Side-chain replacements in a minibinder directed against a Heimdallarchaeum UPF0235 protein

The target is the UPF0235 protein K9W46_05680 from Heimdallarchaeum, or possibly one domain of it: MQQQQDSLPKYKVRKLFSHPYFSIKKQSIFLKIYVKTRSPKEKIVVEEDKVVVFVKKPPDKGKANKEIISFLSKELNCSSNDIEIVSGMKSHFKTLKIDNKSEEEIIKFLERFKE

The starting design is a helical minibinder of 73 residues: DSNMTKKEKLVLLLRLMARIIEEAGQDDEENRQTVSGVIKHGSEYSDVQLDLYIRNARKMLAKVRAARAAAAQ

Predicted complex (target, then binder):
């Protein structure tokens, strides 16, 4: 009898196929990023728990947001029309919707920037 | 590691999944269906996908073991 605990956490093995940085919904990729603005240089750093995107523009008036889309579309080799900020327009934590890219392409992209 | 074929990676993934289910004591229908799907379709995974899924499986197994250790105190 296990009287010391109510239950162990539920472990759903389907969650192994979840990606720490993105999810897939209705054939679109939803990538979570953390944005640092006013950086001297554009770069991407993939950390264990987040994808950090450094952009040069300030956050004001959507300037950083436009740079994020431009920079990432270039790095992903896709149209800027394929990338949309769908959450976090005024936050450092943003979710990007990315169309016309496969799961494998996004995994490979992120592996390029792992430290 | 660098010497593993995709088939060997798939076998490792399946072994880790079984270990998670066994050690968590959670052999439920959803987990069985997930394992069955990987058996049926896992040959379609790329090396990159397999490497990611194996890393995720090792992390989940570590969490199961930590939770069991905490519960045993």
């Amino acid at each position: 009898m296990q009287q010391q605990q109510d239950s162990l956490p539920k472990y759903k093995v389907r969650k192994l196929f979840s990606h720490p940085y993105f999810s897939i919904k209705k054939q679109s990729i939803f990538l979570k990023i953390y944005v640092k603005t006013r950086s001297p240089k554009e770069k991407i750093v993939v950390e264990e728990d987040k994808v950090v995107v450094f952009v040069k523009k300030p956050p004001d008036k959507g300037k950083a947001n436009k740079e994020i889309i431009s920079f990432l579309s270039k790095e992903l080799n896709c149209s800027s029309n394929d990338i949309e900020i769908v959450s976090g327009m005024k936050s450092h934590f943003k979710t990007l919707k990315i169309d016309n890219k496969s799961e494998e392409e996004i995994i490979k992209f992120l592996e390029r920037f792992k430290e | 590691d660098s010497n593993m074929t995709k088939k060997e990676k798939l076998v490792l993934l399946l072994r880790l999944m079984a270990r998670i289910i066994e050690e968590a004591g959670q052999d439920d229908e959803e987990n069985r269906q997930t394992v069955s799907g990987v058996i049926k379709h896992g040959s379609e995974y790329s090396d990159v996908q397999l490497d990611l899924y194996i890393r995720n499986a090792r992390k989940m197994l570590a969490k199961v073991r930590a939770a069991r250790a905490a519960a045993a105190q």

The site on the target joins an N-terminal stretch, from Leu8 to Pro20, to a C-terminal helix bearing Glu103, Glu104, Ile107, Lys108 and Glu111. Within the first stretch, Val13 to Phe17 form a short helix between two loops. The binder meets this segment with all three of its helices, and its third helix also reaches the C-terminal one. Nothing here is measured experimentally: every structure and every effect on binding is a computed prediction. Each mutant is compared with the parent, meaning the best design up to that point, and replacements always refer to the binder.

The L52Y mutant is a far better predicted binder than the starting design. Leu52, in the third helix, rests against the target's His19 and Ile107. Tyrosine keeps these contacts and adds hydrogen bonds to His19 and to the backbone of the target's Ser18. The gain probably arises because the ring still covers a nonpolar surface while carrying a hydroxyl out to polar partners that leucine cannot engage. This mutant becomes the parent.

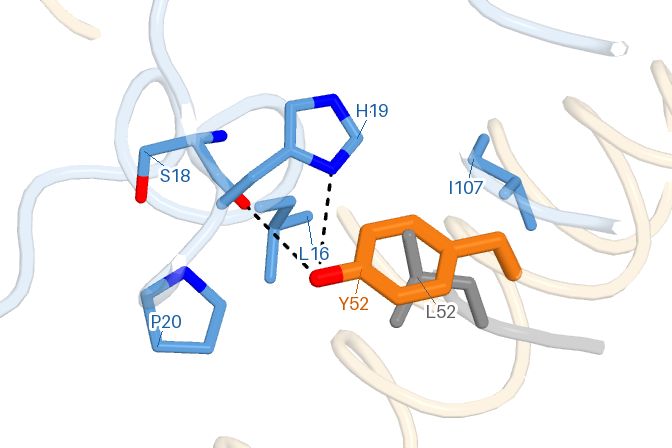
L52Y is shown with the old side chain in gray, the new one in orange and target residues, including Ser18, His19 and Ile107, in blue. Each close-up shows one of several predicted models, with close polar atoms joined by dashes; the text counts only contacts that most of the models share.

With A24S/V48L, predicted affinity falls sharply. In the first helix, serine touches the target's Tyr11 much as Ala24 does. Near the start of the third helix, Val48 sits against the target's Glu104, Ile107 and Lys108, whereas leucine retains only Glu104. The longer side chain may fit this spot less well, although the serine could share the blame, and neither replacement is kept.

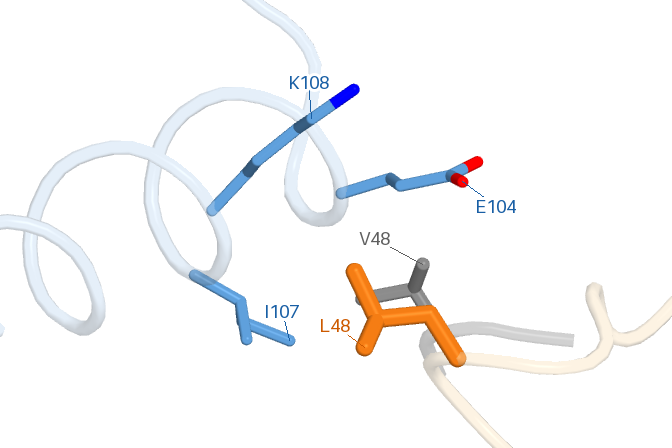
V48L is shown with the target's Glu104, Ile107 and Lys108.

A67I leaves predicted affinity about the same. Ala67, late in the third helix, only grazes the target's Leu8, Pro9 and Tyr11. Isoleucine makes fuller contact with Leu8 and Pro9, and the binder's Ile20 gains contact with the target's Leu16. Extra nonpolar contact at this edge of the site seems to be worth little, and the parent is unchanged.

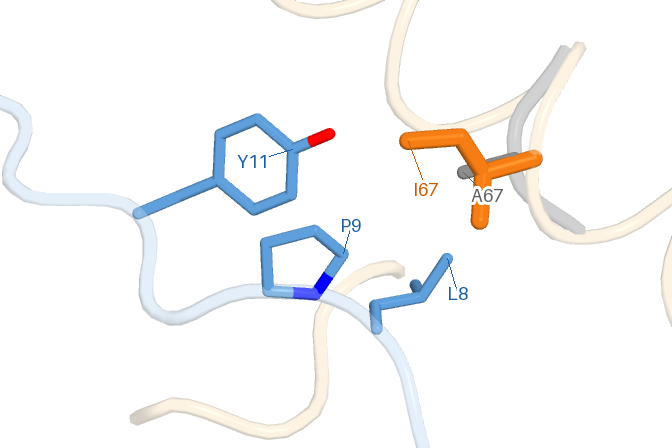
A67I is shown with the target's Leu8, Pro9 and Tyr11.

Y53L is predicted to bind much worse. Tyr53, in the third helix, lies against the target's Phe17 and forms a hydrogen bond with its Glu103. Leucine touches Phe17 and the neighboring Leu16 but has no group to offer the carboxylate, and the binder's Leu13 and Met17 also lose contact with Phe17. Nonpolar contact alone is apparently insufficient here, so tyrosine stays.

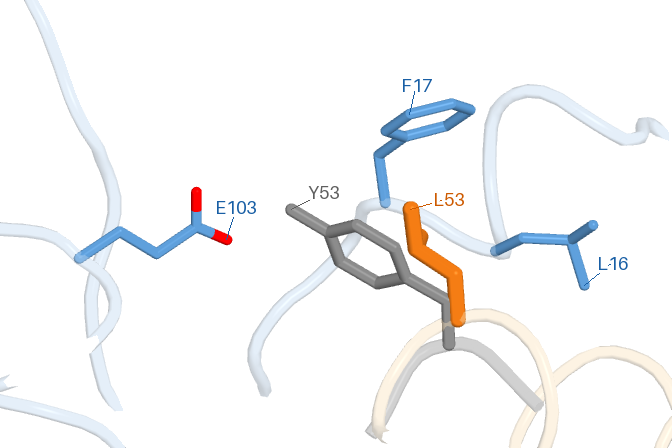
Y53L is shown with the target's Leu16, Phe17 and Glu103.

Y53H is likewise a much poorer predicted binder and is set aside. Histidine keeps a ring against the target's Phe17, but the bond to Glu103 is again missing, plausibly because the shorter side chain cannot reach it. The binder's Met17 and Ala57 lose the target's Leu16, while its Met60 picks up Lys15. Together, the leucine and histidine mutants suggest that tyrosine matters for bridging Phe17 and Glu103.

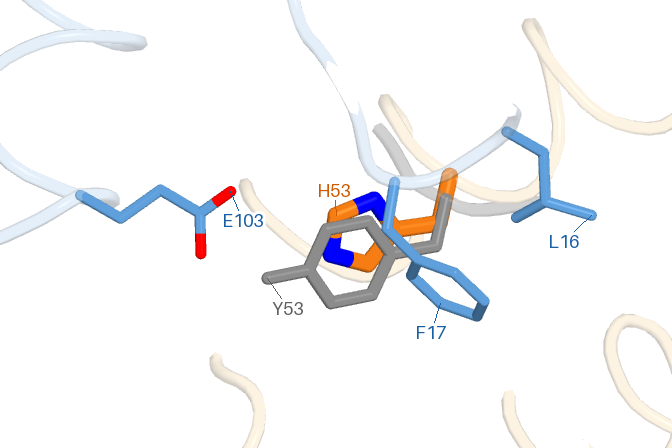
Y53H is shown with the target's Leu16, Phe17 and Glu103.

Predicted affinity falls steeply with N56G. Asn56, in the third helix, rests on the target's Leu16 and forms a hydrogen bond to its backbone, while glycine scarcely reaches that residue. The binder's Tyr52 also loses its bond to the target's Ser18, a loss for which a new backbone hydrogen bond from the binder's Lys63 to Tyr11 does not compensate. Removing the side chain probably leaves Leu16 poorly covered and may loosen the helix. The parent is retained.

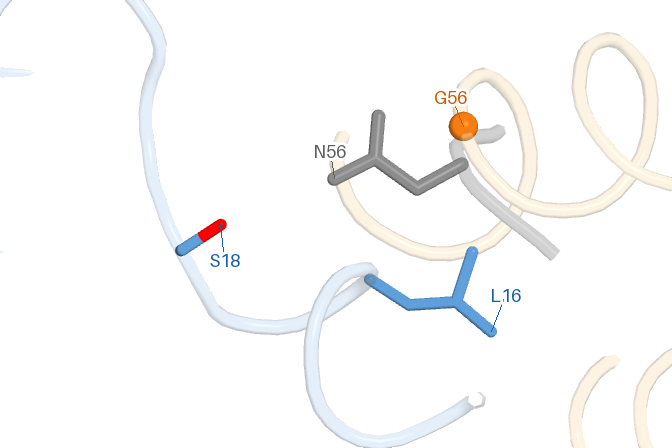
N56G is shown with the target's Leu16 and Ser18.

The double mutant Q26D/V48A is predicted to bind far worse and is not carried forward. Gln26, in the loop after the first helix, forms hydrogen bonds to the backbone of the target's Pro9 and Tyr11. Aspartate, shorter and unable to donate a side-chain hydrogen bond, keeps the bond to Tyr11 and the contact with Lys10 but loses Pro9. Alanine at position 48 gives up the target's Ile107. Either loss could be responsible.

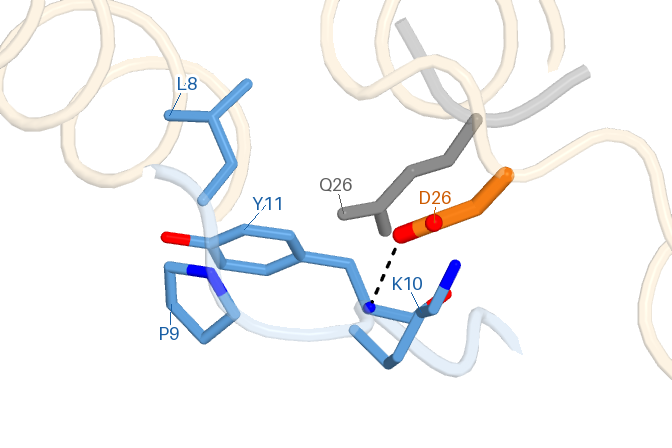
Q26D is shown with the target's Leu8, Pro9, Lys10 and Tyr11.

V48Y gives a much poorer predicted binder. Tyrosine touches the same target residues as valine, namely Glu104, Ile107 and Lys108, but the binder's Tyr52, one helical turn away, loses its hydrogen bonds to the target's Ser18 and His19. The bulky ring may be accommodated only by shifting the binder at its neighbor's expense. Valine is kept.

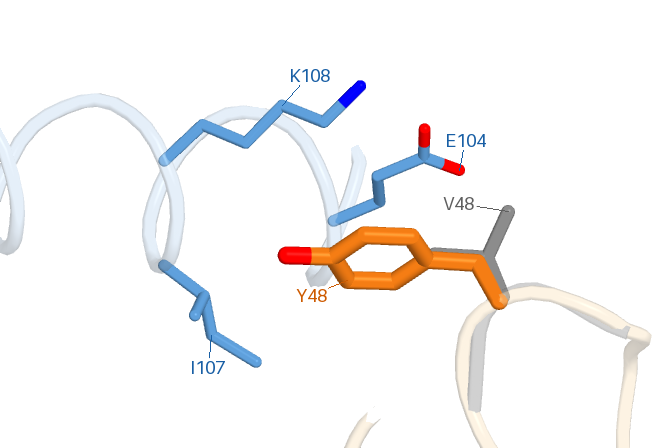
V48Y is shown with the target's Glu104, Ile107 and Lys108, with the old binder laid onto the new pose.

V64T is predicted to bind worse, though the drop is more moderate. Val64, in the third helix, lies against the target's Tyr11, with which threonine makes only marginal contact. Binder contacts around the target's Lys15, Leu16 and Phe17 also rearrange. Since the two side chains are nearly the same shape, the likely cost is the exchange of a methyl for a hydroxyl beside an aromatic ring. The parent stands.

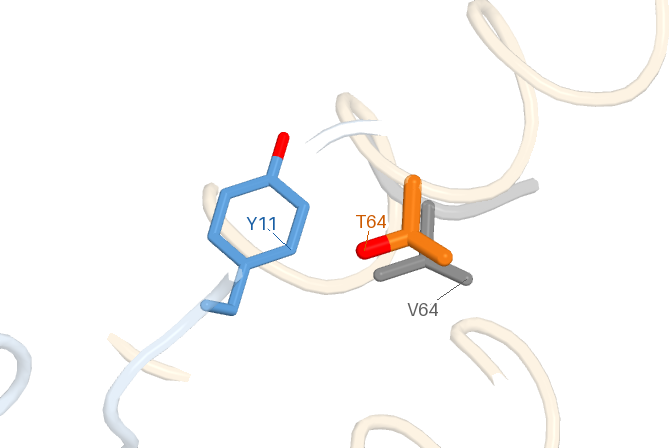
V64T is shown with the target's Tyr11.

For Y52E, predicted affinity falls by a wide margin. Glutamate still touches the target's Ile107, but it loses the contact with His19 and the hydrogen bonds to Ser18 and His19. It also brings a negative charge close to the target's Glu111. Repulsion probably compounds the loss of the tyrosine's interactions, and the mutant is discarded.

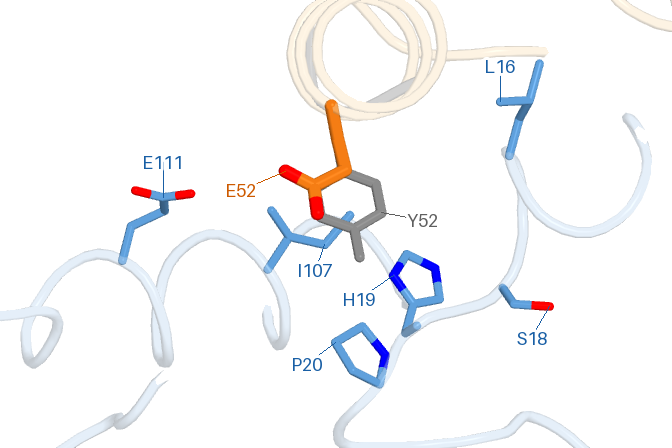
Y52E is shown with target residues including Ser18, His19, Ile107 and Glu111.

A57G/K63Q, with both replacements in the third helix, is predicted to bind about as well as the parent. Glycine gives up most of the contact between Ala57 and the target's Leu16, which the binder's Met17 also loses. Lys63 only brushes the target's Tyr11, whereas Gln63 makes a backbone hydrogen bond with it. The replacements may each be neutral or may offset one another, and neither is adopted.

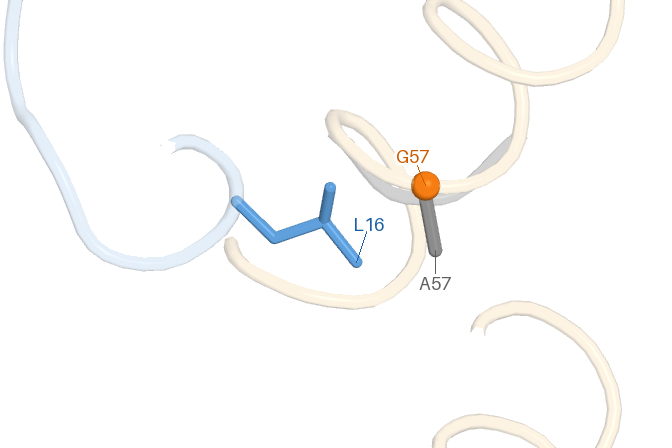
A57G is shown with the target's Leu16.

N31D/V38D, in the second helix, is a far poorer predicted binder. Asn31 forms hydrogen bonds to the backbone of the target's Tyr11 and Val13. Aspartate keeps the bond to Val13 and touches Lys12 but loses Tyr11, as might be expected when an amide donor is removed. Asp38 places a charge against the target's Phe17, where valine offers a nonpolar surface. Either replacement could be costly, and a new salt bridge from the binder's Asp28 to the target's Lys12 does not rescue the mutant, which is dropped.

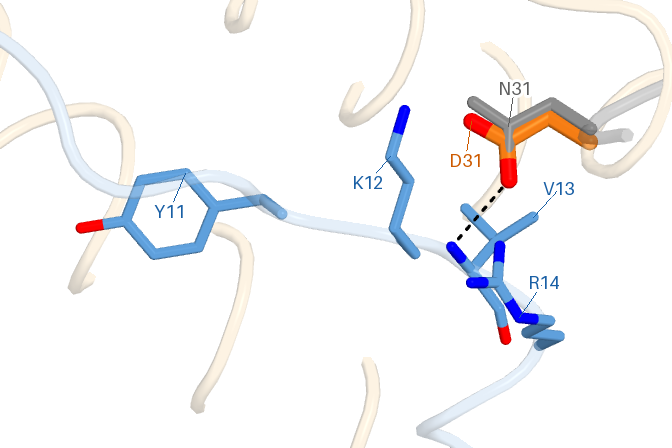
N31D is shown with the target's Tyr11, Lys12, Val13 and Arg14.

A24M/Y52S is predicted to bind much worse, leaving the parent in place. Methionine extends the contact of Ala24 from the target's Tyr11 to Lys10, but the binder's nearby Gln26 loses its bonds to the backbone of Pro9 and Tyr11. Ser52 has a hydroxyl without tyrosine's reach: it loses the target's Ser18 and His19 and hardly meets Ile107. The binder's Ser46 also loses a hydrogen bond to the target's Glu104. Both ends of the interface are disturbed, so the cost cannot be assigned to one replacement.

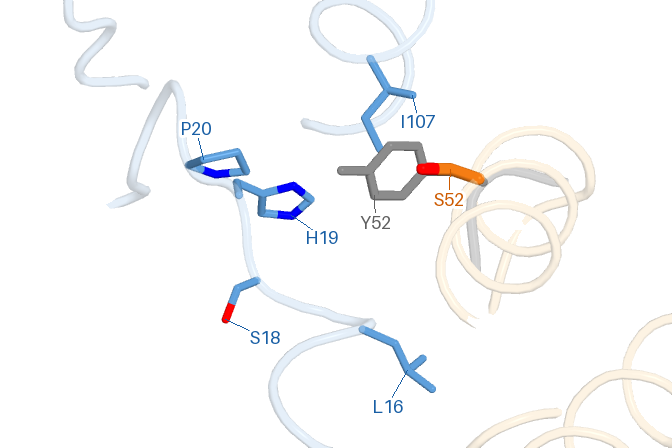
Y52S is shown with target residues including Ser18, His19 and Ile107.

Predicted affinity also falls heavily with Y52Q. Glutamine makes only faint contact with the target's His19 and reproduces none of tyrosine's hydrogen bonds. The binder's Asn56 now bonds to the backbone of the target's Ser18, but its Ser46 and Val48 lose Glu104. Because glutamine is neutral, charge is unlikely to be the whole problem with glutamate at this position, and the ring and distant hydroxyl appear to be what count. Tyr52 remains.

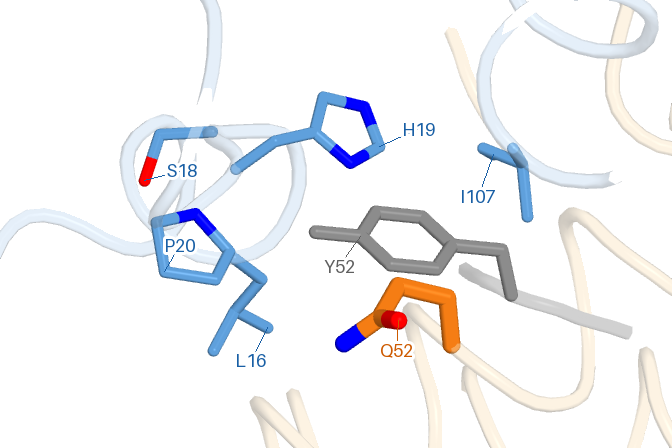
Y52Q is shown with target residues including Ser18, His19 and Ile107.

V48A on its own is a much poorer predicted binder. Alanine retains the target's Glu104 but loses Ile107 and Lys108, and the binder's Tyr52 loses its bond to His19. This replacement could therefore account for the result of Q26D/V48A, leaving the effect of Q26D unresolved. With smaller and larger side chains both disfavored, valine appears well matched to the available space and is retained.

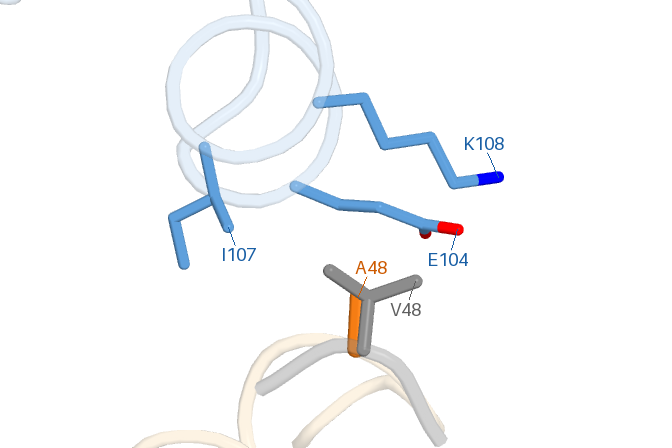
V48A is shown with the target's Glu104, Ile107 and Lys108.

I20G/N56Q is predicted to bind better and becomes the new parent. In the first helix, glycine gives up the contact of Ile20 with the target's Val13 and only skims Tyr11. Gln56 still lies against the target's Leu16, but without asparagine's hydrogen bond, which is evidently dispensable in this setting. Around them, the binder's Leu13 and Tyr53 gain Leu16 and its Ile21 gains Tyr11, while its Leu13 and Met17 leave Phe17 and its Glu30 leaves Lys12. The direct contacts do not explain the improvement. The helices may settle more favorably on the target, but neither replacement can be credited alone.

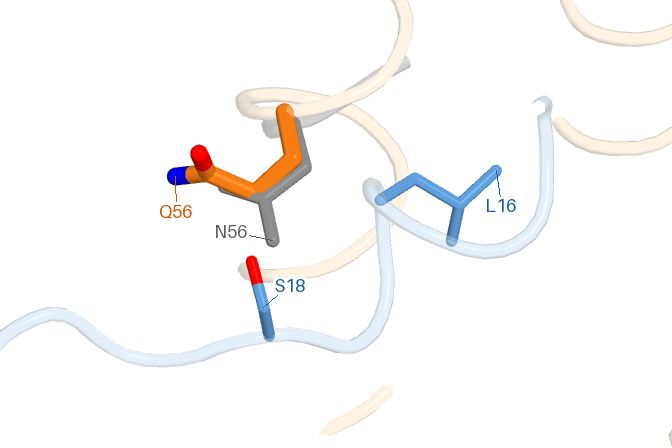
N56Q is shown with the target's Leu16 and Ser18.

Against this parent, Q49L/Y53H is predicted to bind far worse and is not kept. Gln49, in the third helix, and Tyr53 both form hydrogen bonds to the target's Glu103. Leu49 merely touches that residue and loses Glu104, while His53 keeps the target's Leu16 and Phe17 but no longer meets Glu103. The carboxylate is thus deprived of these partners, a probable cause of the decline. Since Y53H alone is unfavorable in the earlier parent, the share due to Q49L is unknown.

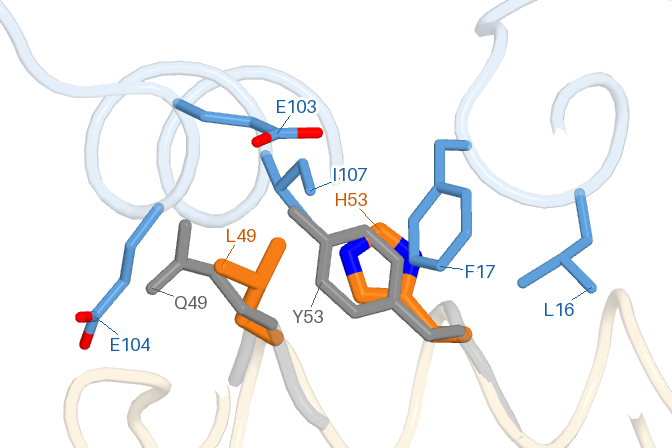
Q49L/Y53H is shown with the target's Leu16, Phe17, Glu103, Glu104 and Ile107.

The best design overall carries I20G/L52Y/N56Q and is a far better predicted binder than the starting design, with a confidently modelled interface. Its sequence is: DSNMTKKEKLVLLLRLMARGIEEAGQDDEENRQTVSGVIKHGSEYSDVQLDYYIRQARKMLAKVRAARAAAAQ

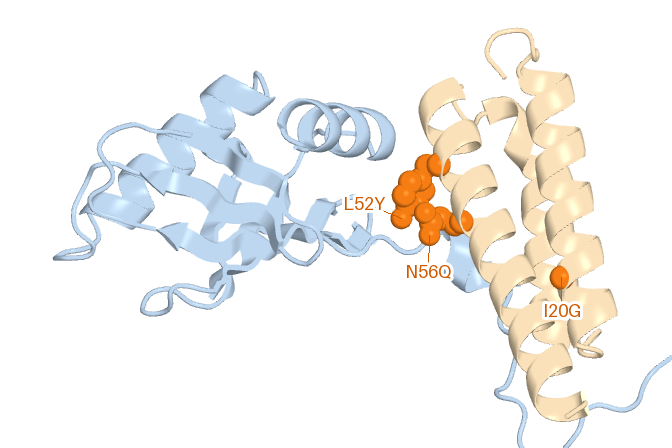
The final complex is shown with the target in pale blue, the binder in pale orange and the side chains that differ from the start as orange spheres.

For this target, the predictions favor a third helix whose side chains combine close fit with well-placed hydrogen bonds. Tyrosine at binder position 52 covers the target's His19 and Ile107 while bonding to Ser18 and His19, and tyrosine at 53 links Phe17 to Glu103. Position 48 favors a compact, branched valine against Ile107 and Lys108, and position 64 a nonpolar side chain against Tyr11. Position 56 appears to need a side chain that covers Leu16, with glutamine preferred in the company of Gly20. The binder's Gln26 and Asn31 bond to the target's backbone, Gln49 bonds to Glu103 and Val38 meets Phe17, although none of these is tested alone.

The predictions argue against shorter substitutes for either tyrosine, acidic residues near the target's Glu111, a change of size at position 48, glycine at 56 and a polar group at 64. Added bulk at position 67, on the rim of the site, brings no predicted benefit.